Student: How does a binder cover a helical surface where oily side chains lie beside acidic ones? The target is a SiaC family regulatory phosphoprotein domain-containing protein from Bacteroidota.

Target sequence: MDNLLIEGTINTPKIDFNATTNLLKIWGRSIPEHPINFYKPIENWLDTYITTSPEEITLEIYLDYLNTHSTECMYILLKKLANYQSTLSKNVKVVWLYDEDDEDMESMGEDISDIVKLPIELKTL

Starting minibinder: GYVLRIVILTFTLDDGSRIVLVRIDLYAKRGDRERKLARYKFLFRRAPGAENAADTGGYRLIIASARSKDPDYRVTPESVARMEELARRILAQQ

Backbone model:
């Protein structure tokens, strides 16, 4: 299947999902004007990718800002991975990256992990 | 003195249930400096169709956790109970 590459903007993260390496990256800032429209192709890609039954998936997330609508969209993506891991016993690694002084983004990673029941590795850049 | 900083995250699940996480951070404040002492989290769930329950709002506490963030500060059961009461009042005002 094809990779997904969406270049980042001042308000939307770069999306670099590589189906050959199974390394999925979301990097930047997420305050899209139309959150559902921005995230819909990403959700669709992930749904198709999961049907290929990859043995390992690594998702790296770095966001220096995340608004409420984007948080809901991020939850949907992470829930799909949590279900994939639990239902099919696949290896899913999620890395939440944050700036050293950004306690808010560190806390957000912890909160989302508690809600979606997916272990998330928290790392500073 | 003491300062509380509160974050609320809310999601609606596919079955219509609603999840609310209330995170309460306790800080000691001396002049312009703040030092984090503890973090309290309360995860509530409301079953589908329970949204019109009056004072309870239909929410049940699913998870309560508390962690010290300072080696000289001890989280006590009394402090957890007080923060849970605060979280429930915040939840009722939504």
């Amino acid at each position: 299947m094809d990779n997904l590459l969406i270049e980042g903007t001042i308000n939307t993260p770069k999306i670099d999902f590589n189906a050959t390496t199974n390394l999925l990256k979301i990097w930047g800032r997420s305050i899209p004007e139309h959150p559902i429209n921005f995230y819909k192709p990403i959700e669709n890609w992930l749904d198709t990718y999961i049907t290929t039954s990859p043995e390992e998936i690594t998702l790296e997330i770095y966001l220096d800002y995340l608004n409420t609508h984007s948080t809901e969209c991020m939850y949907i993506l992470l829930k799909k991975l949590a279900n994939y891991q639990s239902t099919l016993s696949k290896n899913v690694k999620v890395v939440w990256l944050y700036d050293e002084d950004d306690e808010d983004m560190e806390s957000m990673g912890e909160d989302i992990s508690d809600i979606v029941k997916l272990p998330i590795e928290l790392k500073t850049l | 003195g003491y300062v509380l900083r509160i974050v609320i995250l809310t999601f609606t699940l596919d079955d219509g249930s609603r999840i609310v996480l209330v995170r309460i951070d306790l800080y000691a404040k001396r002049g312009d400096r703040e030092r984090k002492l503890a973090r309290y989290k309360f995860l509530f769930r409301r079953a589908p169709g329970a949204e019109n329950a009056a004072d309870t709002g239909g929410y049940r506490l699913i998870i309560a956790s508390a962690r010290s963030k300072d080696p000289d500060y001890r989280v006590t059961p009394e402090s957890v109970a007080r923060m849970e009461e605060l979280a429930r009042r915040i939840l009722a005002q939504q």

Tutor: This one uses a sheet. Its Leu9, Phe11, Leu13, Ile19 and Leu21 cover the area around target Tyr75, Met108 and Ile115, while its Arg23, Lys36, Arg39 and Lys41 pair with carboxylates. All complexes here are modelled, so every outcome is a prediction, not a measurement. Each design is compared with the template, the best so far, and its mutations carry forward only if it ranks higher.

Student: What does Ala66→Thr do in strand 4?

Tutor: It ranks about the same. Neither side chain keeps in touch with the target.

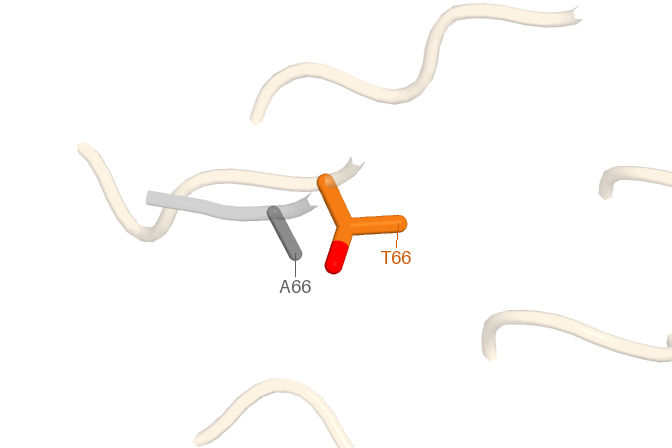
Ala66→Thr, with no target residue near enough to draw; close-ups show old side chains gray, new ones orange and target residues blue. Only one of the repeated predictions is pictured each time, with dashes for its possible hydrogen bonds; a bond that most other predictions lack is treated as absent in the text.

Student: And Ile63→Met, on the same strand?

Tutor: It is predicted to bind far more tightly and becomes the template. Isoleucine has no lasting contact, whereas methionine rests against target Asp114, probably because its longer, flexible chain reaches farther.

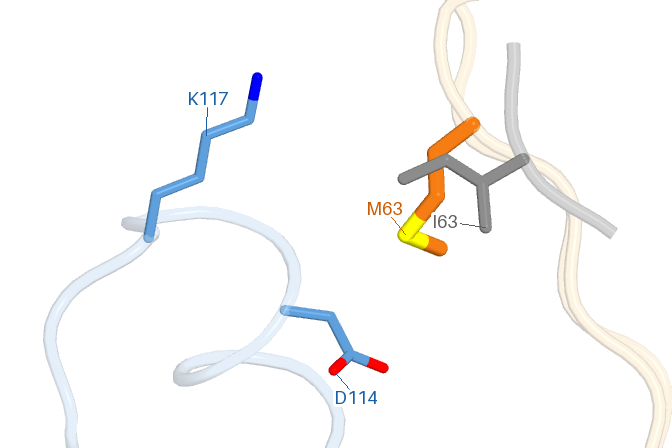
Ile63→Met beside target Asp114 and Lys117.

Student: What about Phe11→His in strand 1?

Tutor: That ranks far lower. Phenylalanine nestles among target Thr71, Glu72, Tyr75 and Ile115, and with histidine the binder cannot be placed reliably. A smaller, more polar ring presumably suits burial there poorly.

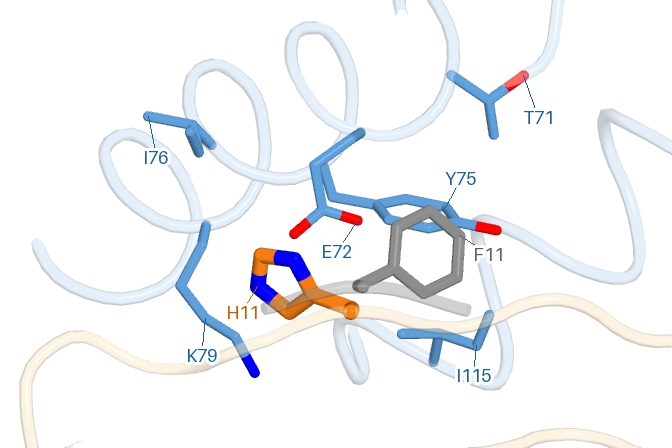
Phe11→His with target residues including Thr71, Glu72, Tyr75 and Ile115.

Student: How does Ile19→Leu fare in strand 2?

Tutor: The ranking hardly moves, so isoleucine stays. Both isomers only graze target Tyr75 and Ile115.

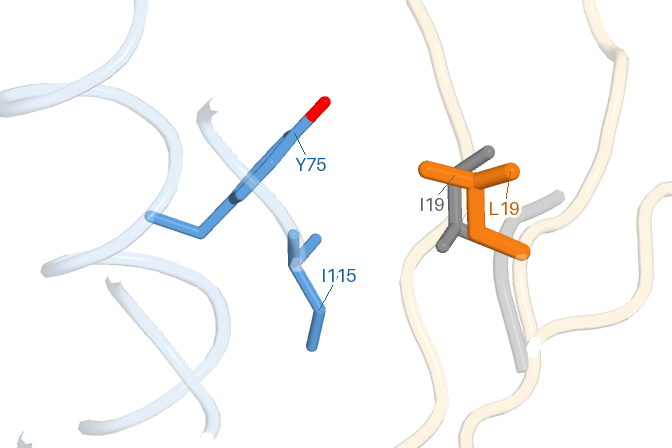
Ile19→Leu near target Tyr75 and Ile115.

Student: And Lys41→Gly in strand 3?

Tutor: Predicted binding is far weaker. Lysine forms salt bridges with target Asp111 and Asp114, and without it the binding arrangement is uncertain. Glycine removes the charge and may also loosen the strand.

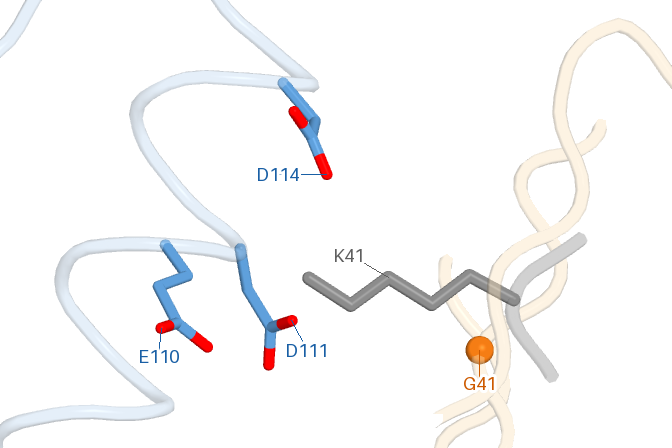
Lys41→Gly facing target Glu110, Asp111 and Asp114.

Student: What happens with Leu9→Arg and Lys41→Arg together?

Tutor: The design ranks far lower, with no dependable model of the complex. In the template, Leu9 of strand 1 touches target Met108 and Asp111, and Lys41 bridges the two aspartates. Burying a charge or disturbing those bridges could hurt, but this pair cannot separate the effects.

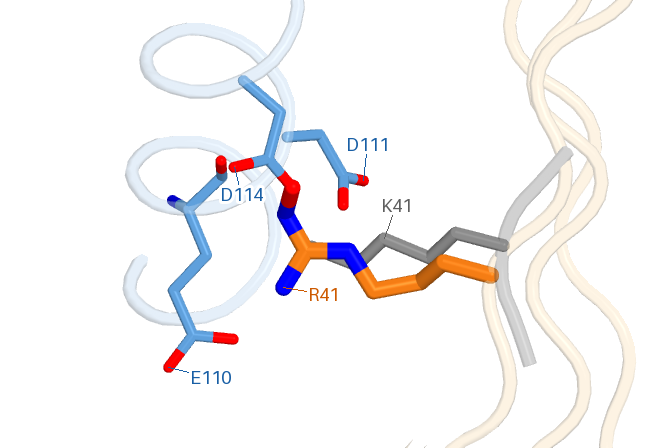
Lys41→Arg with target Glu110, Asp111 and Asp114.

Student: What about Leu9→Phe alone?

Tutor: It is predicted to bind more weakly. The ring meets target Met108 and Asp111 just as leucine does, so the contacts leave the loss unexplained.

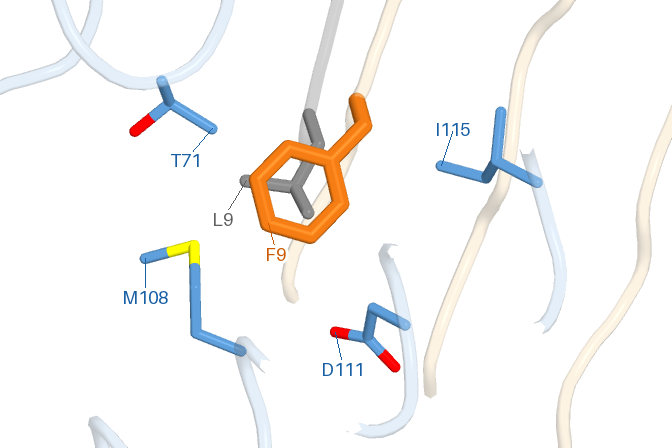
Leu9→Phe among target Thr71, Met108, Asp111 and Ile115.

Student: And Leu43→Phe in strand 3?

Tutor: It ranks lower. Leucine lies against target Ile115, while phenylalanine meets Asp114 instead. Binder Ile19 gains contact with target Ile115, but binder Leu21 loses it, and binder Phe11 loses target Glu72. The bulkier ring seems to unsettle the surrounding packing.

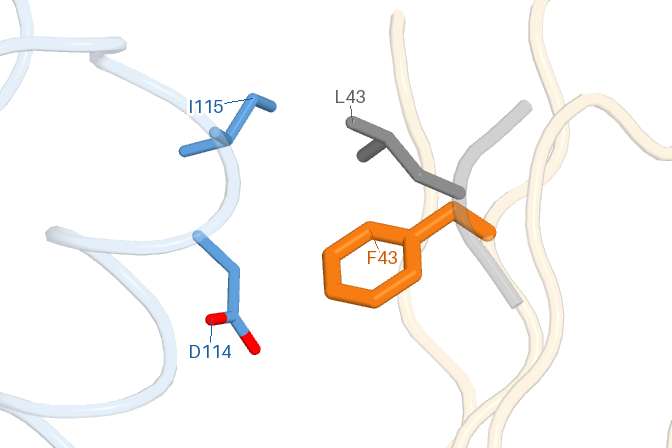
Leu43→Phe beside target Asp114 and Ile115.

Student: What does Thr12→Lys do in strand 1?

Tutor: The rank is essentially unchanged. Neither residue holds on to the target. Side chains alternate faces along a strand, so this one probably points away from the face carrying binder Phe11 and Leu13.

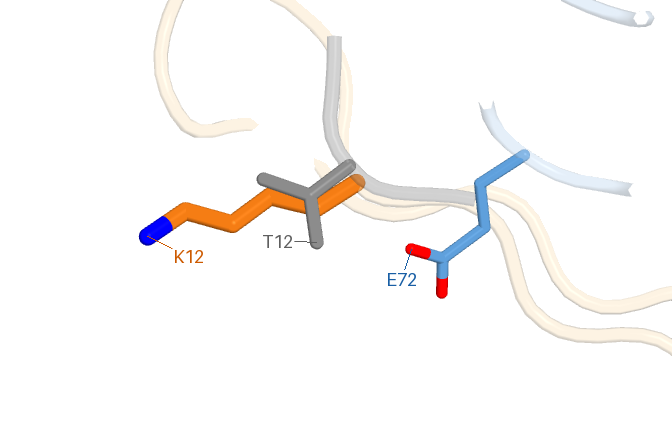
Thr12→Lys with target Glu72.

Student: And Lys41→Arg by itself?

Tutor: It is predicted to bind far more weakly. Arginine keeps the bridges to target Asp111 and Asp114 and adds Glu110, but the binder shifts. Although its Ile19 and Arg39 gain contacts, its Leu9 and Arg23 lose packing against target Asp111, and its Leu21 leaves target Ile115. The broader charged group may fit only at its neighbours' expense.

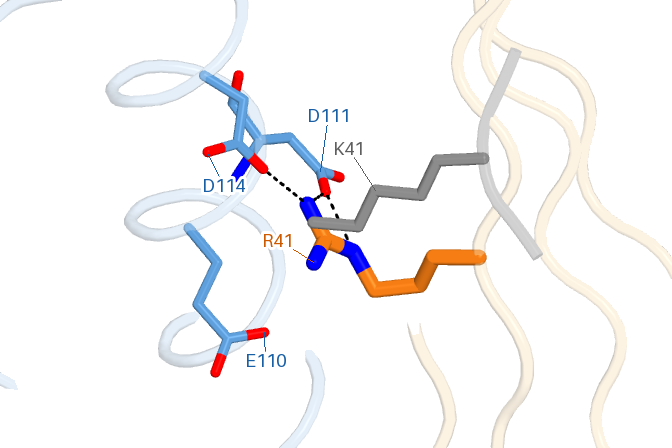
Lys41→Arg opposite target Glu110, Asp111 and Asp114.

Student: How about Phe11→Tyr?

Tutor: It ranks far lower. Phenylalanine's seat among target Thr71, Glu72, Tyr75 and Ile115 gives way to an uncertain placement of the binder. Tyrosine adds only a hydroxyl, which suggests that this niche lacks room or a hydrogen-bond partner for it.

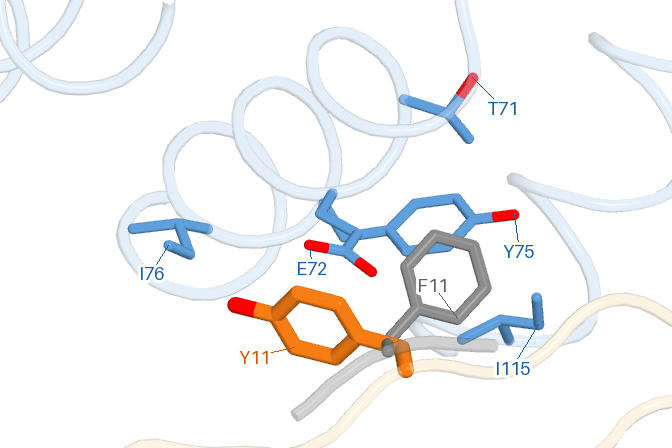
Phe11→Tyr amid target Thr71, Glu72, Tyr75, Ile76 and Ile115.

Student: And Lys36→Gly in strand 3?

Tutor: It comes out about level, so lysine stays. The salt bridge to target Glu103 disappears, while binder Arg67 gains one with target Glu110. The lost bridge may matter little, or the new one may compensate.

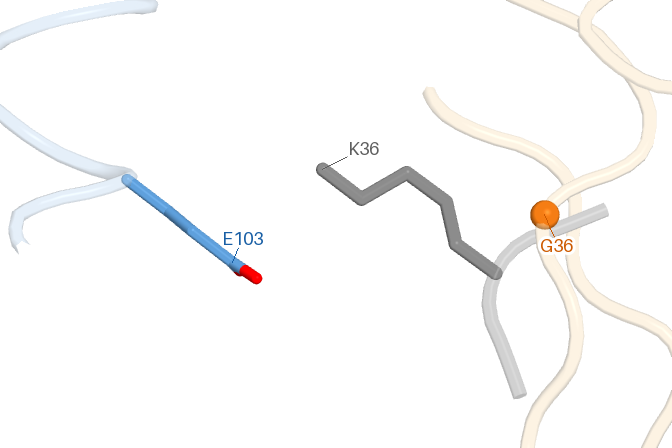
Lys36→Gly near target Glu103.

Student: What does Ile19→Phe do?

Tutor: Binding is predicted to be far weaker. Isoleucine brushes target Tyr75 and Ile115, whereas phenylalanine keeps no stable contact. Losing so light a touch hardly explains the drop, though the ring may be too large for this spot.

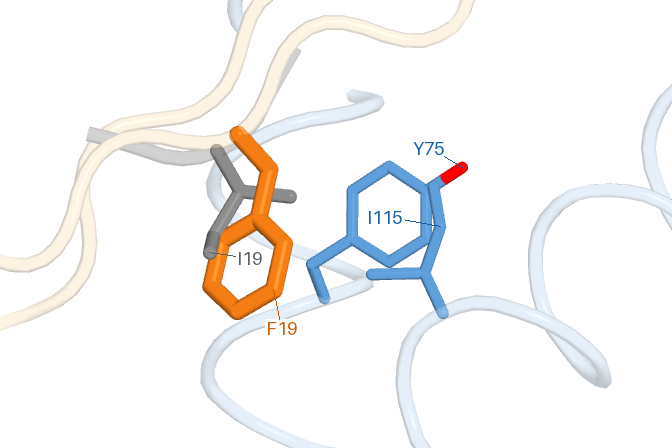
Ile19→Phe with target Tyr75 and Ile115.

Student: What about Arg39→Tyr in strand 3, with Met63→Arg?

Tutor: Together they rank far lower. Arg39 hydrogen-bonds to target Ser107 and pairs with Glu110, which tyrosine merely skims. Arg63 still touches target Asp114 and adds a hydrogen bond to its backbone. The binder moves, its Asp14 pairing with target Lys79 while its Lys36 and Leu43 lose their partners. Neither mutation can be blamed alone.

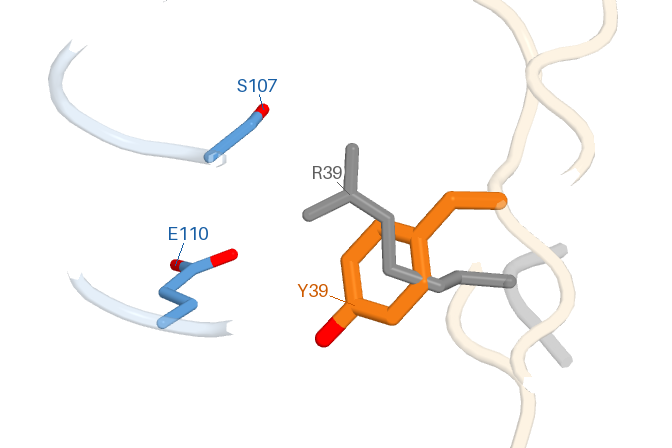
Arg39→Tyr beside target Ser107 and Glu110.

Student: And Lys69→Glu, in a loop?

Tutor: It is predicted to bind more tightly and joins Met63 in the template. Neither residue engages the target directly, but binder Arg67 gains a salt bridge to target Glu110. The charge reversal may help orient Arg67, although that bridge also appears with Lys36→Gly without a net gain.

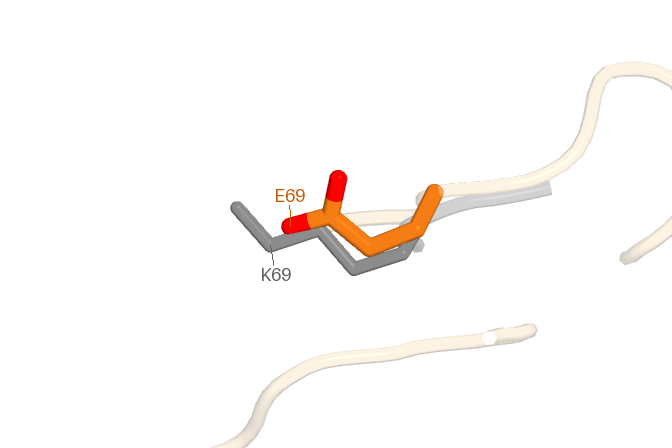
Lys69→Glu, with no target residue close enough to show.

Student: How do Leu13→Arg in strand 1 and Arg23→Leu in strand 2 fare together?

Tutor: They rank far lower, and the binder's position becomes unclear. In the template, Leu13 leans on target Tyr75 and Arg23 pairs with target Asp111. Swapping oily and charged side chains plausibly mismatches both spots, in unknown proportions.

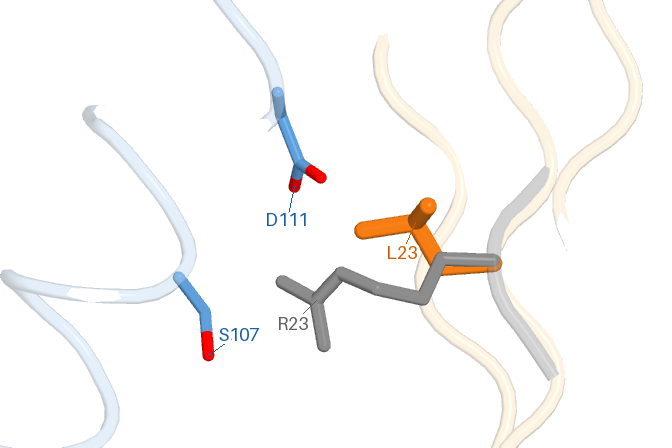
Arg23→Leu near target Ser107 and Asp111, with the variant overlaid on the template's pose.

Student: What about Met83→Phe in the helix, with Gln94→Asn at the tail?

Tutor: Predicted binding is much the same, and neither is kept. Both positions lack a persistent target contact before and after.

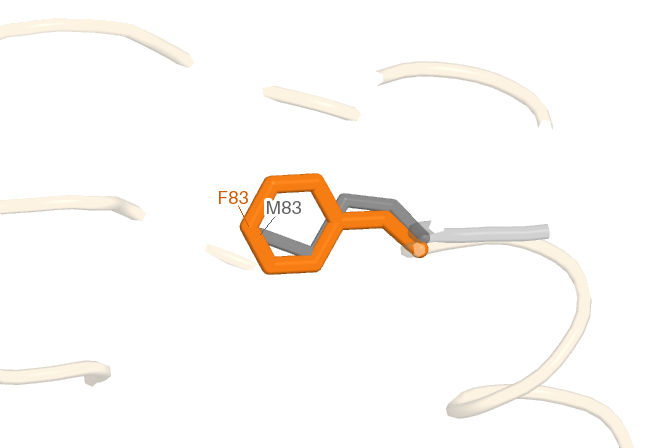
Met83→Phe, with no target residue within drawing range.

Student: And Arg23→Asn?

Tutor: That design ranks far lower and has no trustworthy bound arrangement. Arginine both lies against target Asp111 and forms a salt bridge with it. Short, neutral asparagine cannot supply the charge and probably lacks the reach.

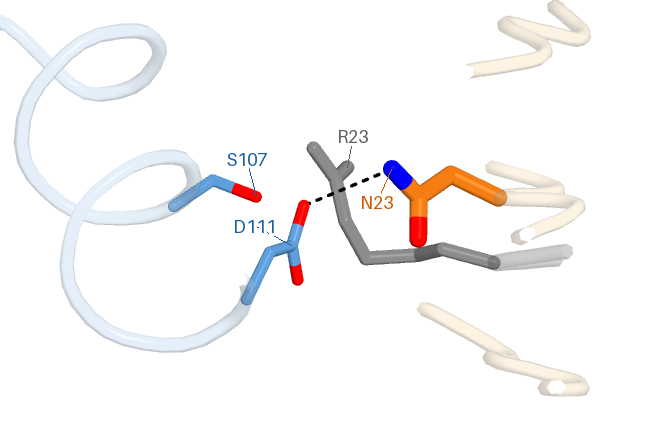
Arg23→Asn facing target Ser107 and Asp111.

Student: What happens with Ile19→Leu and Leu21→Phe, both in strand 2?

Tutor: The pair is predicted to bind more tightly and is kept. Position 19 trades a faint touch on target Ile115 for packing against Tyr75. Phe21 covers target Asp111 and Ile115 as leucine does, while binder Leu9 loses Asp111. Since Ile19→Leu alone is neutral on an earlier template, the gain may come from the larger ring or from the two fitting together.

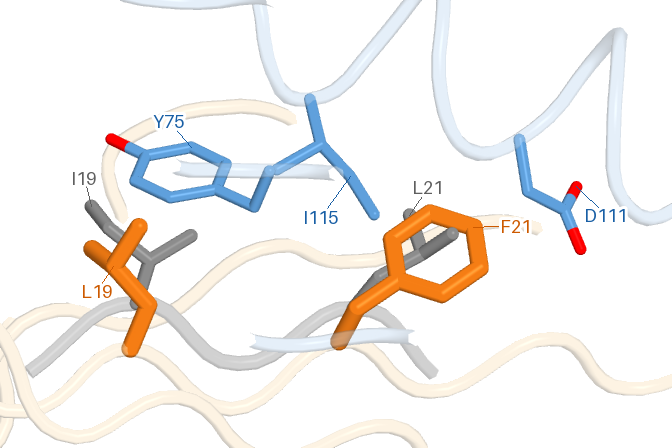
Leu21→Phe and Ile19→Leu with target Tyr75, Asp111 and Ile115.

Student: Which design is best overall?

Tutor: The one carrying Ile19→Leu, Leu21→Phe, Ile63→Met and Lys69→Glu. It ranks far higher than the start, and its interface is modelled with confidence.

Its sequence: GYVLRIVILTFTLDDGSRLVFVRIDLYAKRGDRERKLARYKFLFRRAPGAENAADTGGYRLIMASARSEDPDYRVTPESVARMEELARRILAQQ

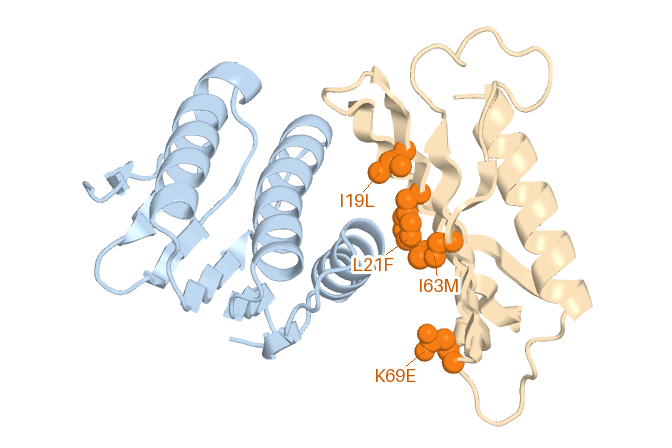
The whole final complex, with the target pale blue, the binder pale orange and side chains that differ from the start as orange spheres.

Student: So what does this target want from a binder?

Tutor: The predictions favor a closely fitted hydrophobic patch beside a group of positive charges. The patch has binder Phe11 among target Thr71, Glu72, Tyr75 and Ile115. Around it, binder Leu9 covers target Met108, binder Leu13 and Leu19 cover target Tyr75, and binder Phe21 and Leu43 cover target Ile115. A flexible Met63 extends the binder's reach to target Asp114.

For the target's acidic Glu110, Asp111 and Asp114, they favor binder Arg23 and specifically lysine at 41, accompanied by Arg39 and Arg67, with Glu69 apparently helping indirectly. They argue against polar rings at 11, phenylalanine at 9, 19 or 43, and removing the charge at 23 or 41. Even an extra salt bridge can be a poor trade if the packing around it suffers.